# Designing a minibinder against a bacterial HIT domain-containing protein

A site made largely of loops poses an awkward chemical problem. Nonpolar side chains lie among charged ones and exposed backbone groups, so a binder must cover the greasy patches without stranding a polar group away from water. Such a site, flanked by helices, is found on our target, a bacterial HIT domain-containing protein.

Target sequence: MPSVYTRIINGELPGRIVYSDEDTVALLTIAPIRPGHTLVVPRVEIDRWIDLPDDVQSALWLAAAKVGRAIDKAFQPRRVAVIVGGLEVPHTHVHLVPIDNEKQITFAAADHDPDPAALDEAAERIRAALS

Starting binder, a helical protein of 71 residues: MNEREVLKKHAEILGKEYLLEVAMKVIFEIKSKEKGLEYLKENGFTEEEAEIFYDFAKKYPANVAQYLASQ

The predicted pose of the binder on its target:
Amino acid sequence: MPSVYTRIINGELPGRIVYSDEDTVALLTIAPIRPGHTLVVPRVEIDRWIDLPDDVQSALWLAAAKVGRAIDKAFQPRRVAVIVGGLEVPHTHVHLVPIDNEKQITFAAADHDPDPAALDEAAERIRAALS
Amino acid sequence: MNEREVLKKHAEILGKEYLLEVAMKVIFEIKSKEKGLEYLKENGFTEEEAEIFYDFAKKYPANVAQYLASQ
């Protein structure tokens, strides 16, 4: 069965997509640790990032850098943290999290009931920074 | 009862997989609000809950669909 991310990428499920190229899509998470928390996802559905072919690796991390710079511009955090764990969805996804301290680098801080309007606003800010 | 409480309640009653199918019909297939509310009531929503769910799904489809597609 295709993952939730593949279904969003294929247009089968709605998502807040902020970046798309031939190999990679970025979208906001619905459970943000911080405003602007974004997922960078390869179109190829491979569970573990360390198992990605080299060309997919290159495309993924370059896209993550582009999106990370947009997050930096839009939110002006002290850092854009990178997290790859992703046991809940067996499809590689890179978390980009705008942080102001290292205690924010935890999924325990994720907001599972976010204001949806705030997610729309964050997506628009990232899109604007990429355009 | 807020949008998230209605969503969680009916996800427990119907299961996330079935409610996702219901939500996707409301979001993409059913063209009028009146028919959407009727469809939701046929699926066990009260009038008030159907109104809340319909409006939430139409305005924030990413949140509704991705919550229901999880797990």

All structures and changes in binding described here come from computation, not from measurement. Each design is made from the best one so far, called the incumbent, and is compared with it. Replacements are always in the binder.

## Design 1

Valine goes in place of Pro61 and glutamate in place of Gln66. Predicted affinity falls sharply, and the variant cannot be placed reliably on the target.

In the incumbent, both residues belong to the fifth helix and engage target Pro14. Pro61 rests against it, while Gln66 hydrogen-bonds to its backbone and lies against target Ile8 and Ile30. Glutamate would bring a charge to these nonpolar neighbors and cannot donate a hydrogen bond, although either replacement could be responsible. The starting design stays.

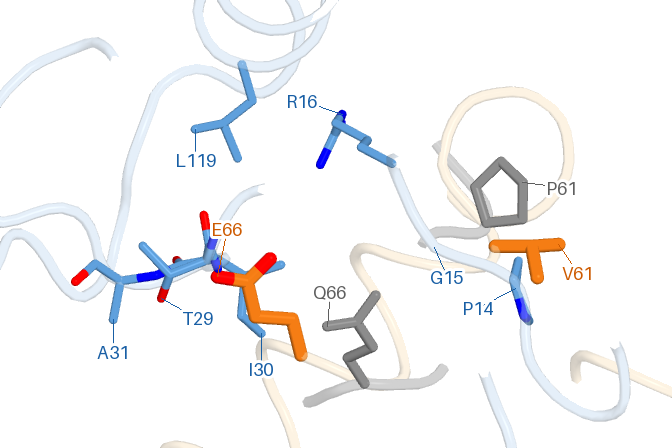
Glu66 and Val61 overlaid on the earlier pose near target Pro14 and Ile30, with old side chains gray, new ones orange and target residues blue. Dashes in these pictures mark polar contacts in a single prediction; only those that persist from model to model count as bonds in the text.

## Design 2

With isoleucine in place of Leu20 and tyrosine in place of Phe28, predicted binding is greatly reduced. No dependable binding mode emerges, and neither replacement is kept.

Both positions lie in the second helix, where Leu20 grazes target Arg7 and Leu13, and Phe28 contacts target Pro14. Isoleucine branches close to the backbone, which suits a helix less well, and tyrosine adds a hydroxyl that needs a partner. Their effects cannot be separated here.

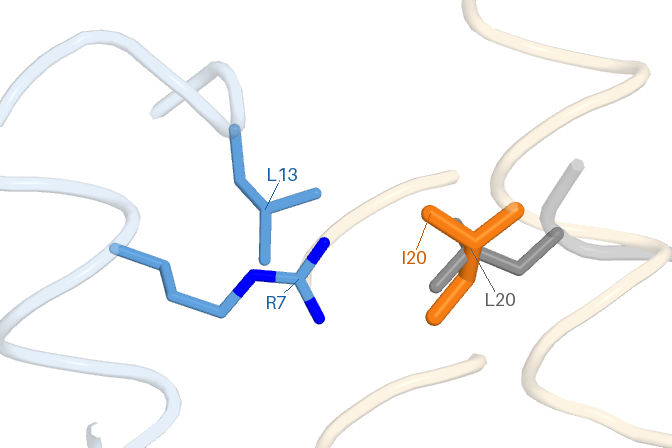
Isoleucine in place of Leu20, beside target Arg7 and Leu13.

## Design 3

Tyrosine in place of Asn63, together with tryptophan in place of Ala69, is predicted to diminish binding severely. The arrangement of the complex becomes uncertain, and the incumbent stands.

Asn63 hydrogen-bonds to target Arg16 and lies against target Pro116, while Ala69 only brushes target Val4 and Leu13. Two large rings on the fifth helix may need more room than the site offers, and tyrosine is unlikely to reproduce the short amide's hydrogen bond.

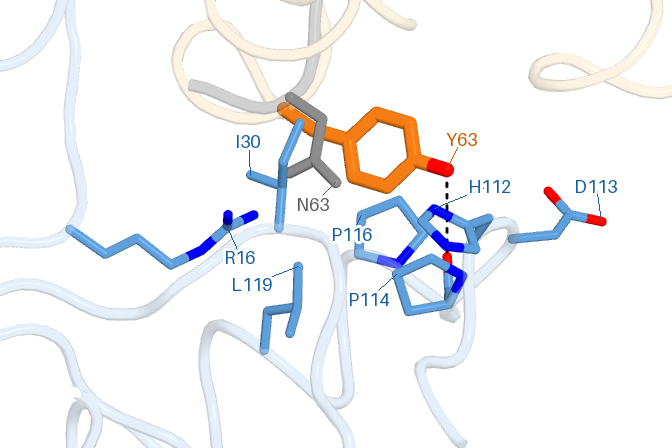
Tyrosine in place of Asn63, among target residues including Arg16, Pro114 and Pro116.

## Design 4

Here phenylalanine stands in place of Tyr60 and valine in place of Ala65. The pair is computed to be highly unfavorable and is dropped, having yielded no trustworthy complex.

From its loop, Tyr60 covers target Pro116 and Ala117. Phenylalanine retains the ring but lacks the hydroxyl. Ala65 meets target Pro14 with a lone methyl group, so a branched valine might push the helix away.

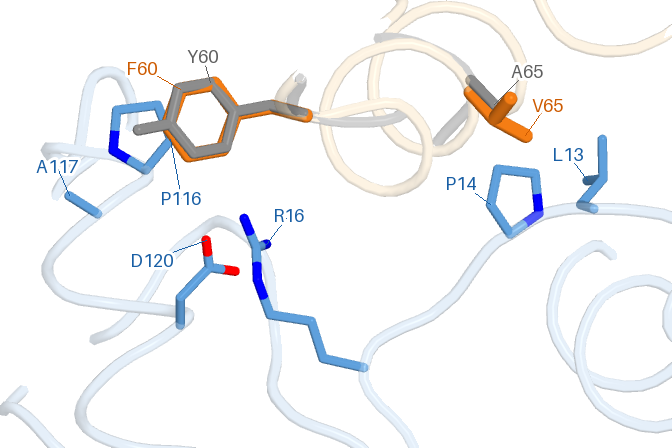
Phe60 and Val65 superimposed on the earlier pose, near target Pro14, Pro116 and Ala117.

## Design 5

This design carries arginine in place of Lys8 and isoleucine in place of Leu20. It underperforms badly in silico, with no convincing position on the target, and is set aside.

Lys8, in the first helix, makes no lasting target contact, and arginine preserves its charge. Suspicion therefore falls on Ile20, shared with Design 2, but leucine's light touch on target Arg7 and Leu13 does not explain so large a loss.

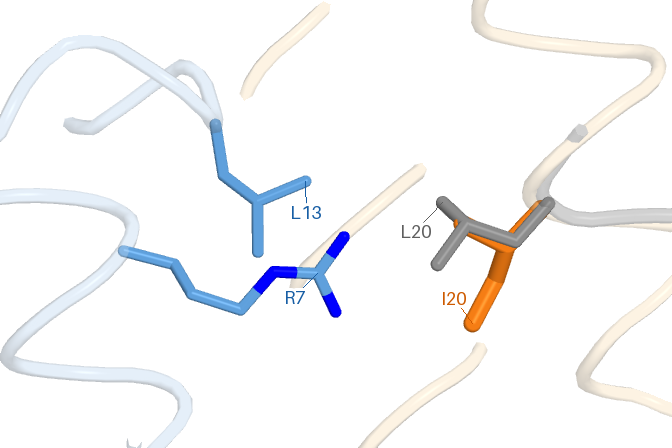
Isoleucine in place of Leu20, overlaid on the earlier pose by target Arg7 and Leu13.

## Design 6

When glutamate is put in place of Lys8 and phenylalanine in place of Tyr67, predicted affinity falls. The incumbent is retained.

Position 8 has no steady target contact with either charge, and the ring at position 67 skims target Ile30 with or without its hydroxyl. These unchanged contacts leave the decline unexplained.

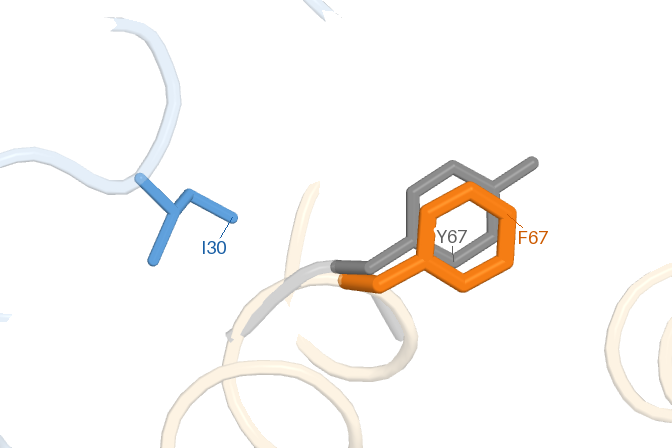
Phenylalanine in place of Tyr67, next to target Ile30.

## Design 7

Leucine in place of Arg4 accompanies phenylalanine in place of Tyr60. Predicted binding is much reduced, the docking is unreliable, and both are discarded.

Arg4 reaches from the first helix to form a salt bridge with target Asp113. Leucine cannot do this, and nothing else in the variant supplies a new positive charge. However, Phe60, opposite target Pro116 and Ala117, also appears in Design 4, so the missing hydroxyl may contribute.

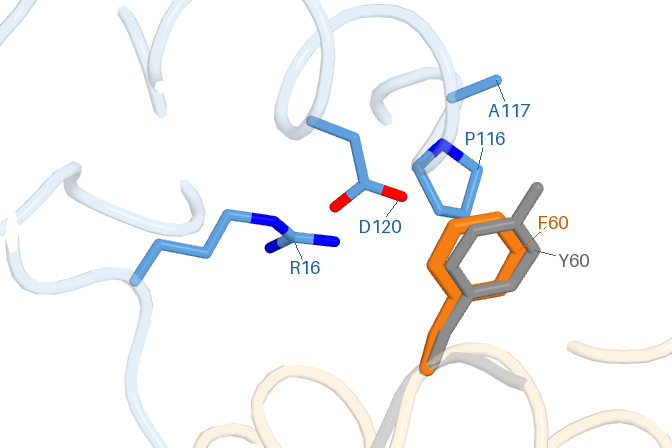
Phenylalanine in place of Tyr60, set on the earlier pose near target Arg16, Pro116, Ala117 and Asp120.

## Design 8

Methionine in place of both Pro61 and Ala65 is predicted to diminish binding greatly. No credible complex forms in the model, so the incumbent remains.

The original residues sit one helical turn apart, and both touch target Pro14. Methionine is suitably nonpolar but much longer, which suggests that matching polarity is not enough where the surfaces already meet closely.

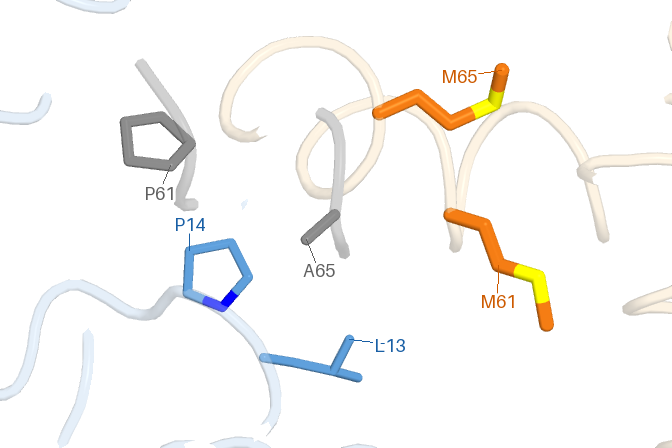
Methionines in place of Pro61 and Ala65, by target Leu13 and Pro14.

## Design 9

Next come glutamine in place of Ala62 and histidine in place of Asn63. Predicted affinity falls steeply, leaving the binder's position unresolved, and neither is adopted.

Ala62 nestles against target Gly15 and Arg16. Because glycine has no side chain, the binder can approach the backbone closely here, and glutamine may obstruct that approach. Histidine could also disturb the hydrogen bond from position 63 to target Arg16.

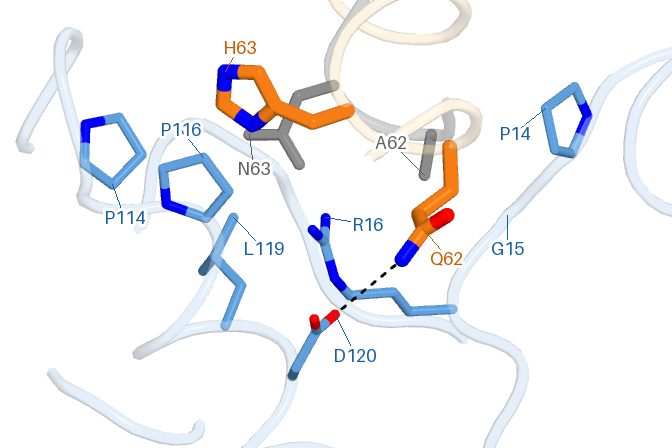
Gln62 and His63 amid target residues including Gly15, Arg16 and Pro116.

## Design 10

The combination of leucine in place of Pro61 and phenylalanine in place of Ala65 is computed to be strongly unfavorable. It has no well-defined pose and is not carried forward.

As in Design 8, both residues facing target Pro14 grow larger. Aromatic rings often stack well on proline, but they need space, and the snug contact made by alanine probably leaves too little.

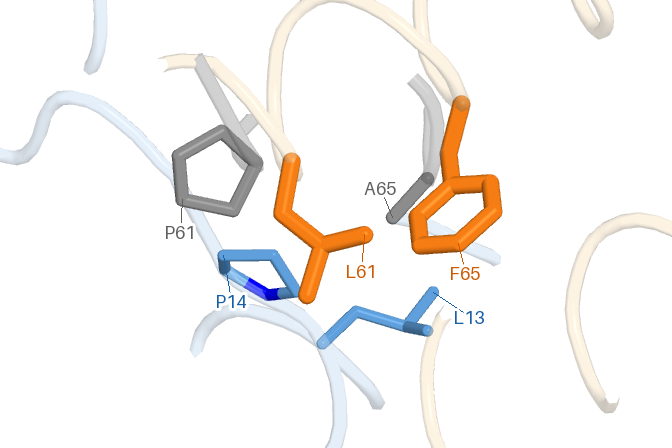
Leu61 and Phe65 laid over the earlier pose, alongside target Leu13 and Pro14.

## Design 11

Arginine in place of Gln66 is the only replacement. Predicted binding is drastically reduced, with no secure placement on the target, so glutamine stays.

This design isolates position 66. Arginine can donate hydrogen bonds, but it is longer than glutamine and carries a charge. A neutral amide seems better suited to lying against target Ile8 and Ile30 while reaching the backbone of target Pro14, a reading that also fits glutamate in Design 1.

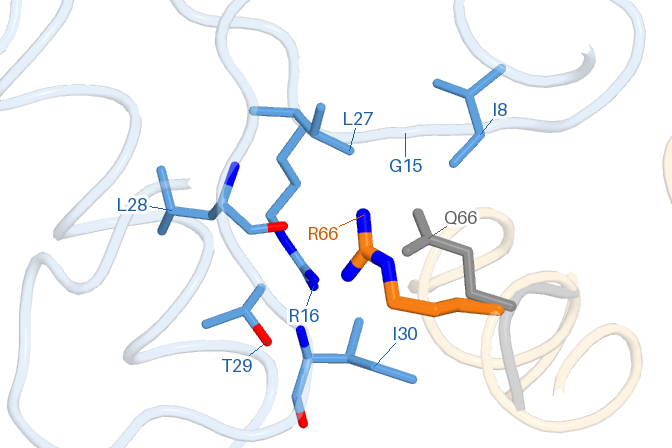
Arginine in place of Gln66, overlaid on the earlier pose near target Ile8, Leu27 and Ile30.

## Design 12

With arginine in place of Ala65 and nothing else altered, the design underperforms by a wide margin in silico. Its binding mode is indeterminate, and alanine is kept.

A long, charged side chain now occupies the spot where a methyl group meets target Pro14. Since the designs with nonpolar valine, methionine or phenylalanine here also fare poorly, size is the likelier common cause, though each of those has a second replacement.

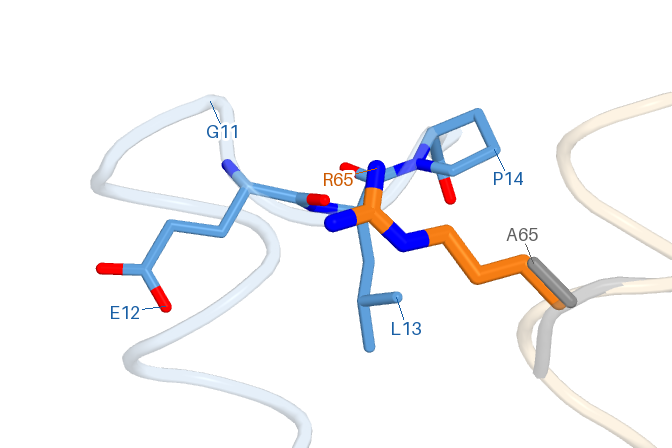
Arginine in place of Ala65, superimposed on the earlier pose beside target Glu12, Leu13 and Pro14.

## Design 13

Alanine in place of Pro61, on its own, is predicted to diminish binding sharply. The model finds no firm pose, and proline is retained.

Crowding is an unlikely cause, because alanine is smaller. Proline both contacts target Pro14 and restrains the backbone at the start of the fifth helix. Alanine, valine, leucine and methionine all lack its ring, so shape and rigidity may be what matters.

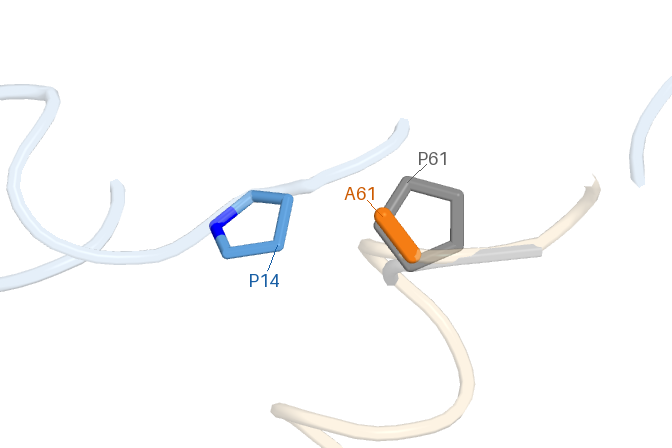
Alanine in place of Pro61, shown on the earlier pose with target Pro14.

## Design 14

Glutamate in place of Arg4 is paired with leucine in place of Ala65. Predicted affinity falls a long way and the complex is poorly defined, leaving the incumbent unchanged.

Glutamate would turn the attraction to target Asp113 into repulsion, while leucine again adds bulk against target Pro14. Either could be enough.

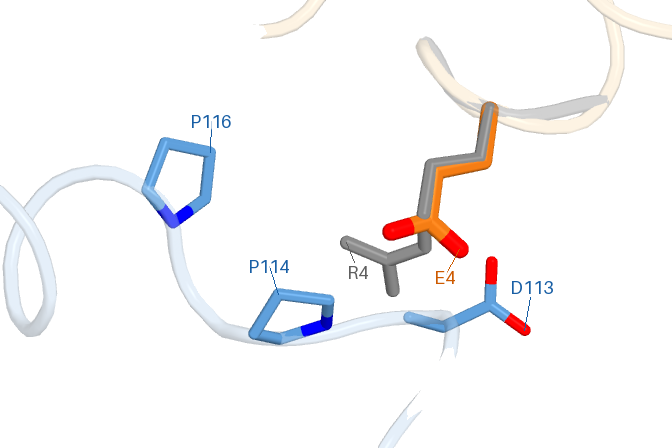
Glutamate in place of Arg4, overlaid on the earlier pose near target Asp113, Pro114 and Pro116.

## Design 15

Asparagine goes in place of Arg4 and valine in place of Ala62. The result is computed to be very unfavorable, lacks a reliable orientation, and is rejected.

Short, neutral asparagine cannot form the salt bridge to target Asp113. Valine, like glutamine in Design 9, may be too bulky beside target Gly15 and Arg16.

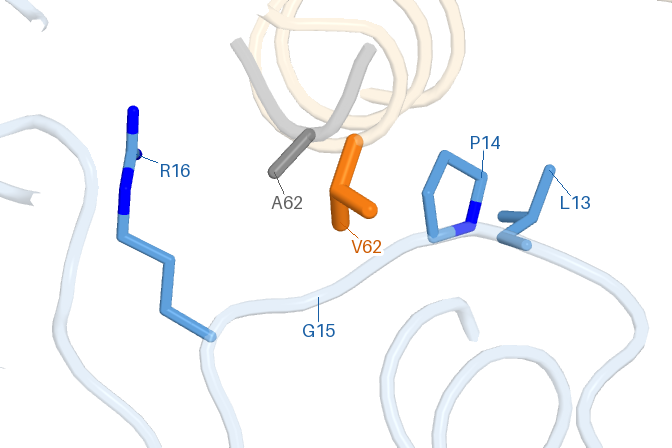
Valine in place of Ala62, placed on the earlier pose by target Pro14, Gly15 and Arg16.

## Design 16

Leucine in place of Ser70 is predicted to boost binding greatly, and this design becomes the incumbent.

Serine, near the end of the fifth helix, has no persistent contact with the target. Leucine reaches target Val4 and Ile30, and the gain probably comes from shielding these nonpolar side chains from water. The added bulk extends the interface from a position that had contributed little.

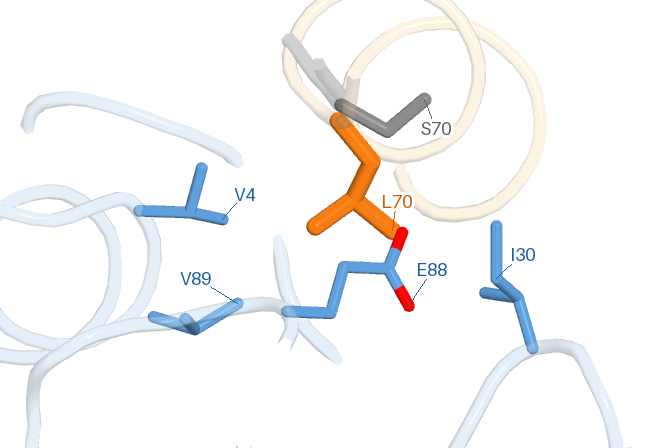
Leucine in place of Ser70, with target Val4, Ile30, Glu88 and Val89.

## Design 17

On the Leu70 background, arginine goes in place of Phe56 and phenylalanine in place of Gln71. Predicted binding is reduced, and neither is kept.

Position 56, in the fourth helix, grazes target Pro116 before and after. The terminal Gln71 brushes target Glu88, whereas phenylalanine finds no steady partner. Binder Ala62 gains contact with target Pro14, yet this does not rescue the design. An exposed ring or poorer packing within the binder might be the cost, but the contacts say little.

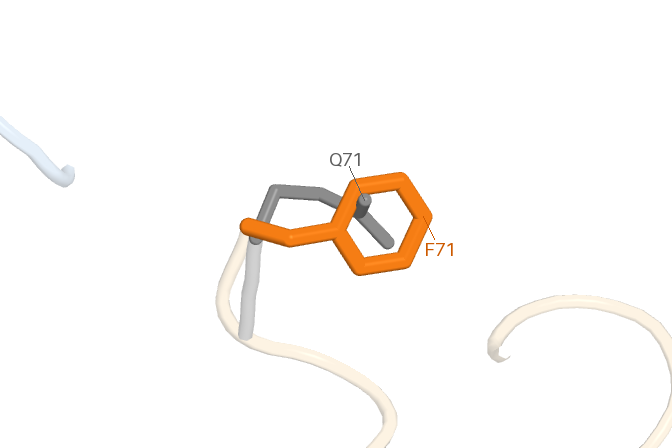
Phenylalanine in place of Gln71, with no target residue near enough to be drawn.

## Design 18

With glycine in place of Lys16 and lysine in place of Phe28, the design outperforms the incumbent in silico. Both are carried forward with Leu70.

Position 16, in the second helix, makes no steady target contact in either form. At position 28, the ring's contact with target Pro14 gives way to a hydrogen bond from lysine to the backbone of target Gly11. A flexible donor plausibly suits this exposed loop, although an indirect effect of glycine cannot be excluded.

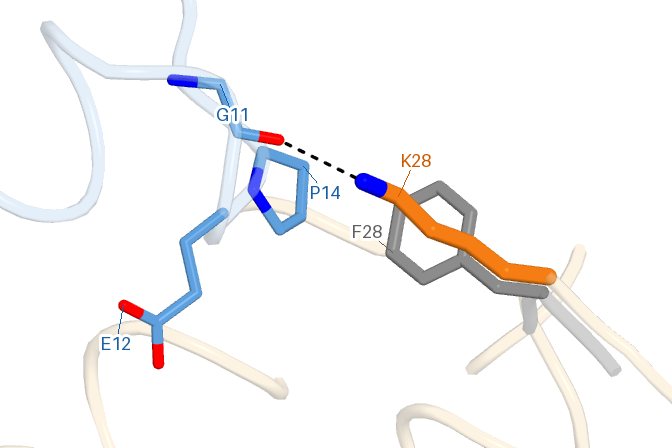
Lysine in place of Phe28, near target Gly11, Glu12 and Pro14.

## Design 19

Lysine goes in place of Glu3 and methionine in place of Arg4. Predicted affinity rises, and both replacements join the incumbent.

Beforehand, Glu3 has no stable target contact, while Arg4 lies against target Asp113 and hydrogen-bonds to the backbone of target His112. Afterward, Lys3 forms a salt bridge with Asp113 and touches target Pro116. Met4 gives up the hydrogen bond but still rests on Asp113, and binder Ala62 gains contact with target Pro14.

The positive charge has effectively moved one position, and a nearby negative charge is gone. Designs 7, 14 and 15 remove Arg4 without such compensation, which may partly explain the contrast, though none of these replacements is tested alone.

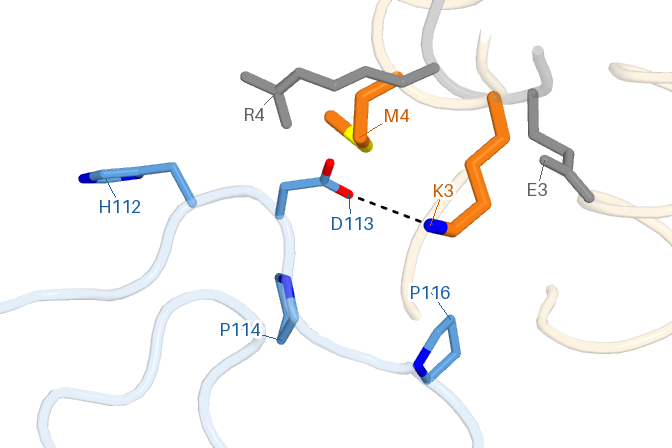
Lys3 and Met4 facing target His112, Asp113, Pro114 and Pro116.

## The resulting binder

Design 19 is the best overall, carrying Lys3, Met4, Gly16, Lys28 and Leu70. Its predicted binding is greatly improved over the start, and its interface is modelled with confidence.

Final sequence: MNKMEVLKKHAEILGGEYLLEVAMKVIKEIKSKEKGLEYLKENGFTEEEAEIFYDFAKKYPANVAQYLALQ

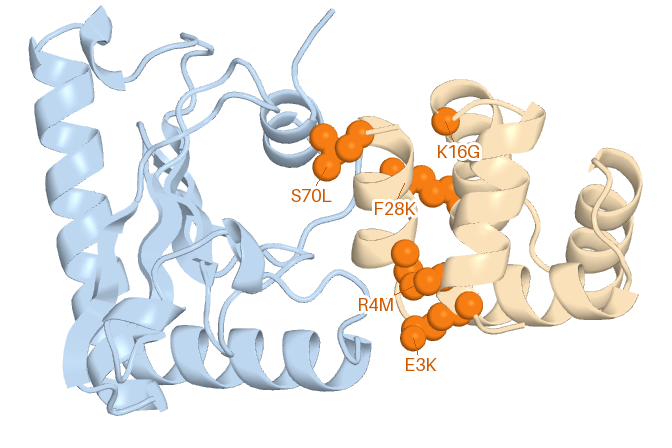
The final complex, with the target pale blue, the binder pale orange and side chains that differ from the start as orange spheres.

## What this target wants from a binder

The predictions favor a close fit around target Pro14, supplied by binder Pro61, Ala62 and Ala65 together with Met24. They support a neutral amide at position 66, which bonds to the Pro14 backbone between nonpolar neighbors. Single replacements give direct evidence for Pro61, Ala65 and Gln66. The case for Ala62, for Asn63 bonding to target Arg16, for Tyr60 over target Pro116 and Ala117, and for Leu20 against target Leu13 rests on paired replacements.

At the edges, the predictions favor a nonpolar side chain at position 70, which joins Ala69 on target Val4 in the final model, and a positive charge near target Asp113, supplied by Lys3 beside Met4. Binder Glu17 also pairs with target Arg7, though it is never varied. Lys28 is less certain, since its hydrogen bond and Leu70's contact with target Ile30 are not among the final model's steady contacts.

The predictions argue against enlarging the alanines at positions 62 and 65, replacing Pro61, putting a charge at position 66, or leaving target Asp113 without a positive neighbor. They favor preserving the compact center and adding contacts around its rim.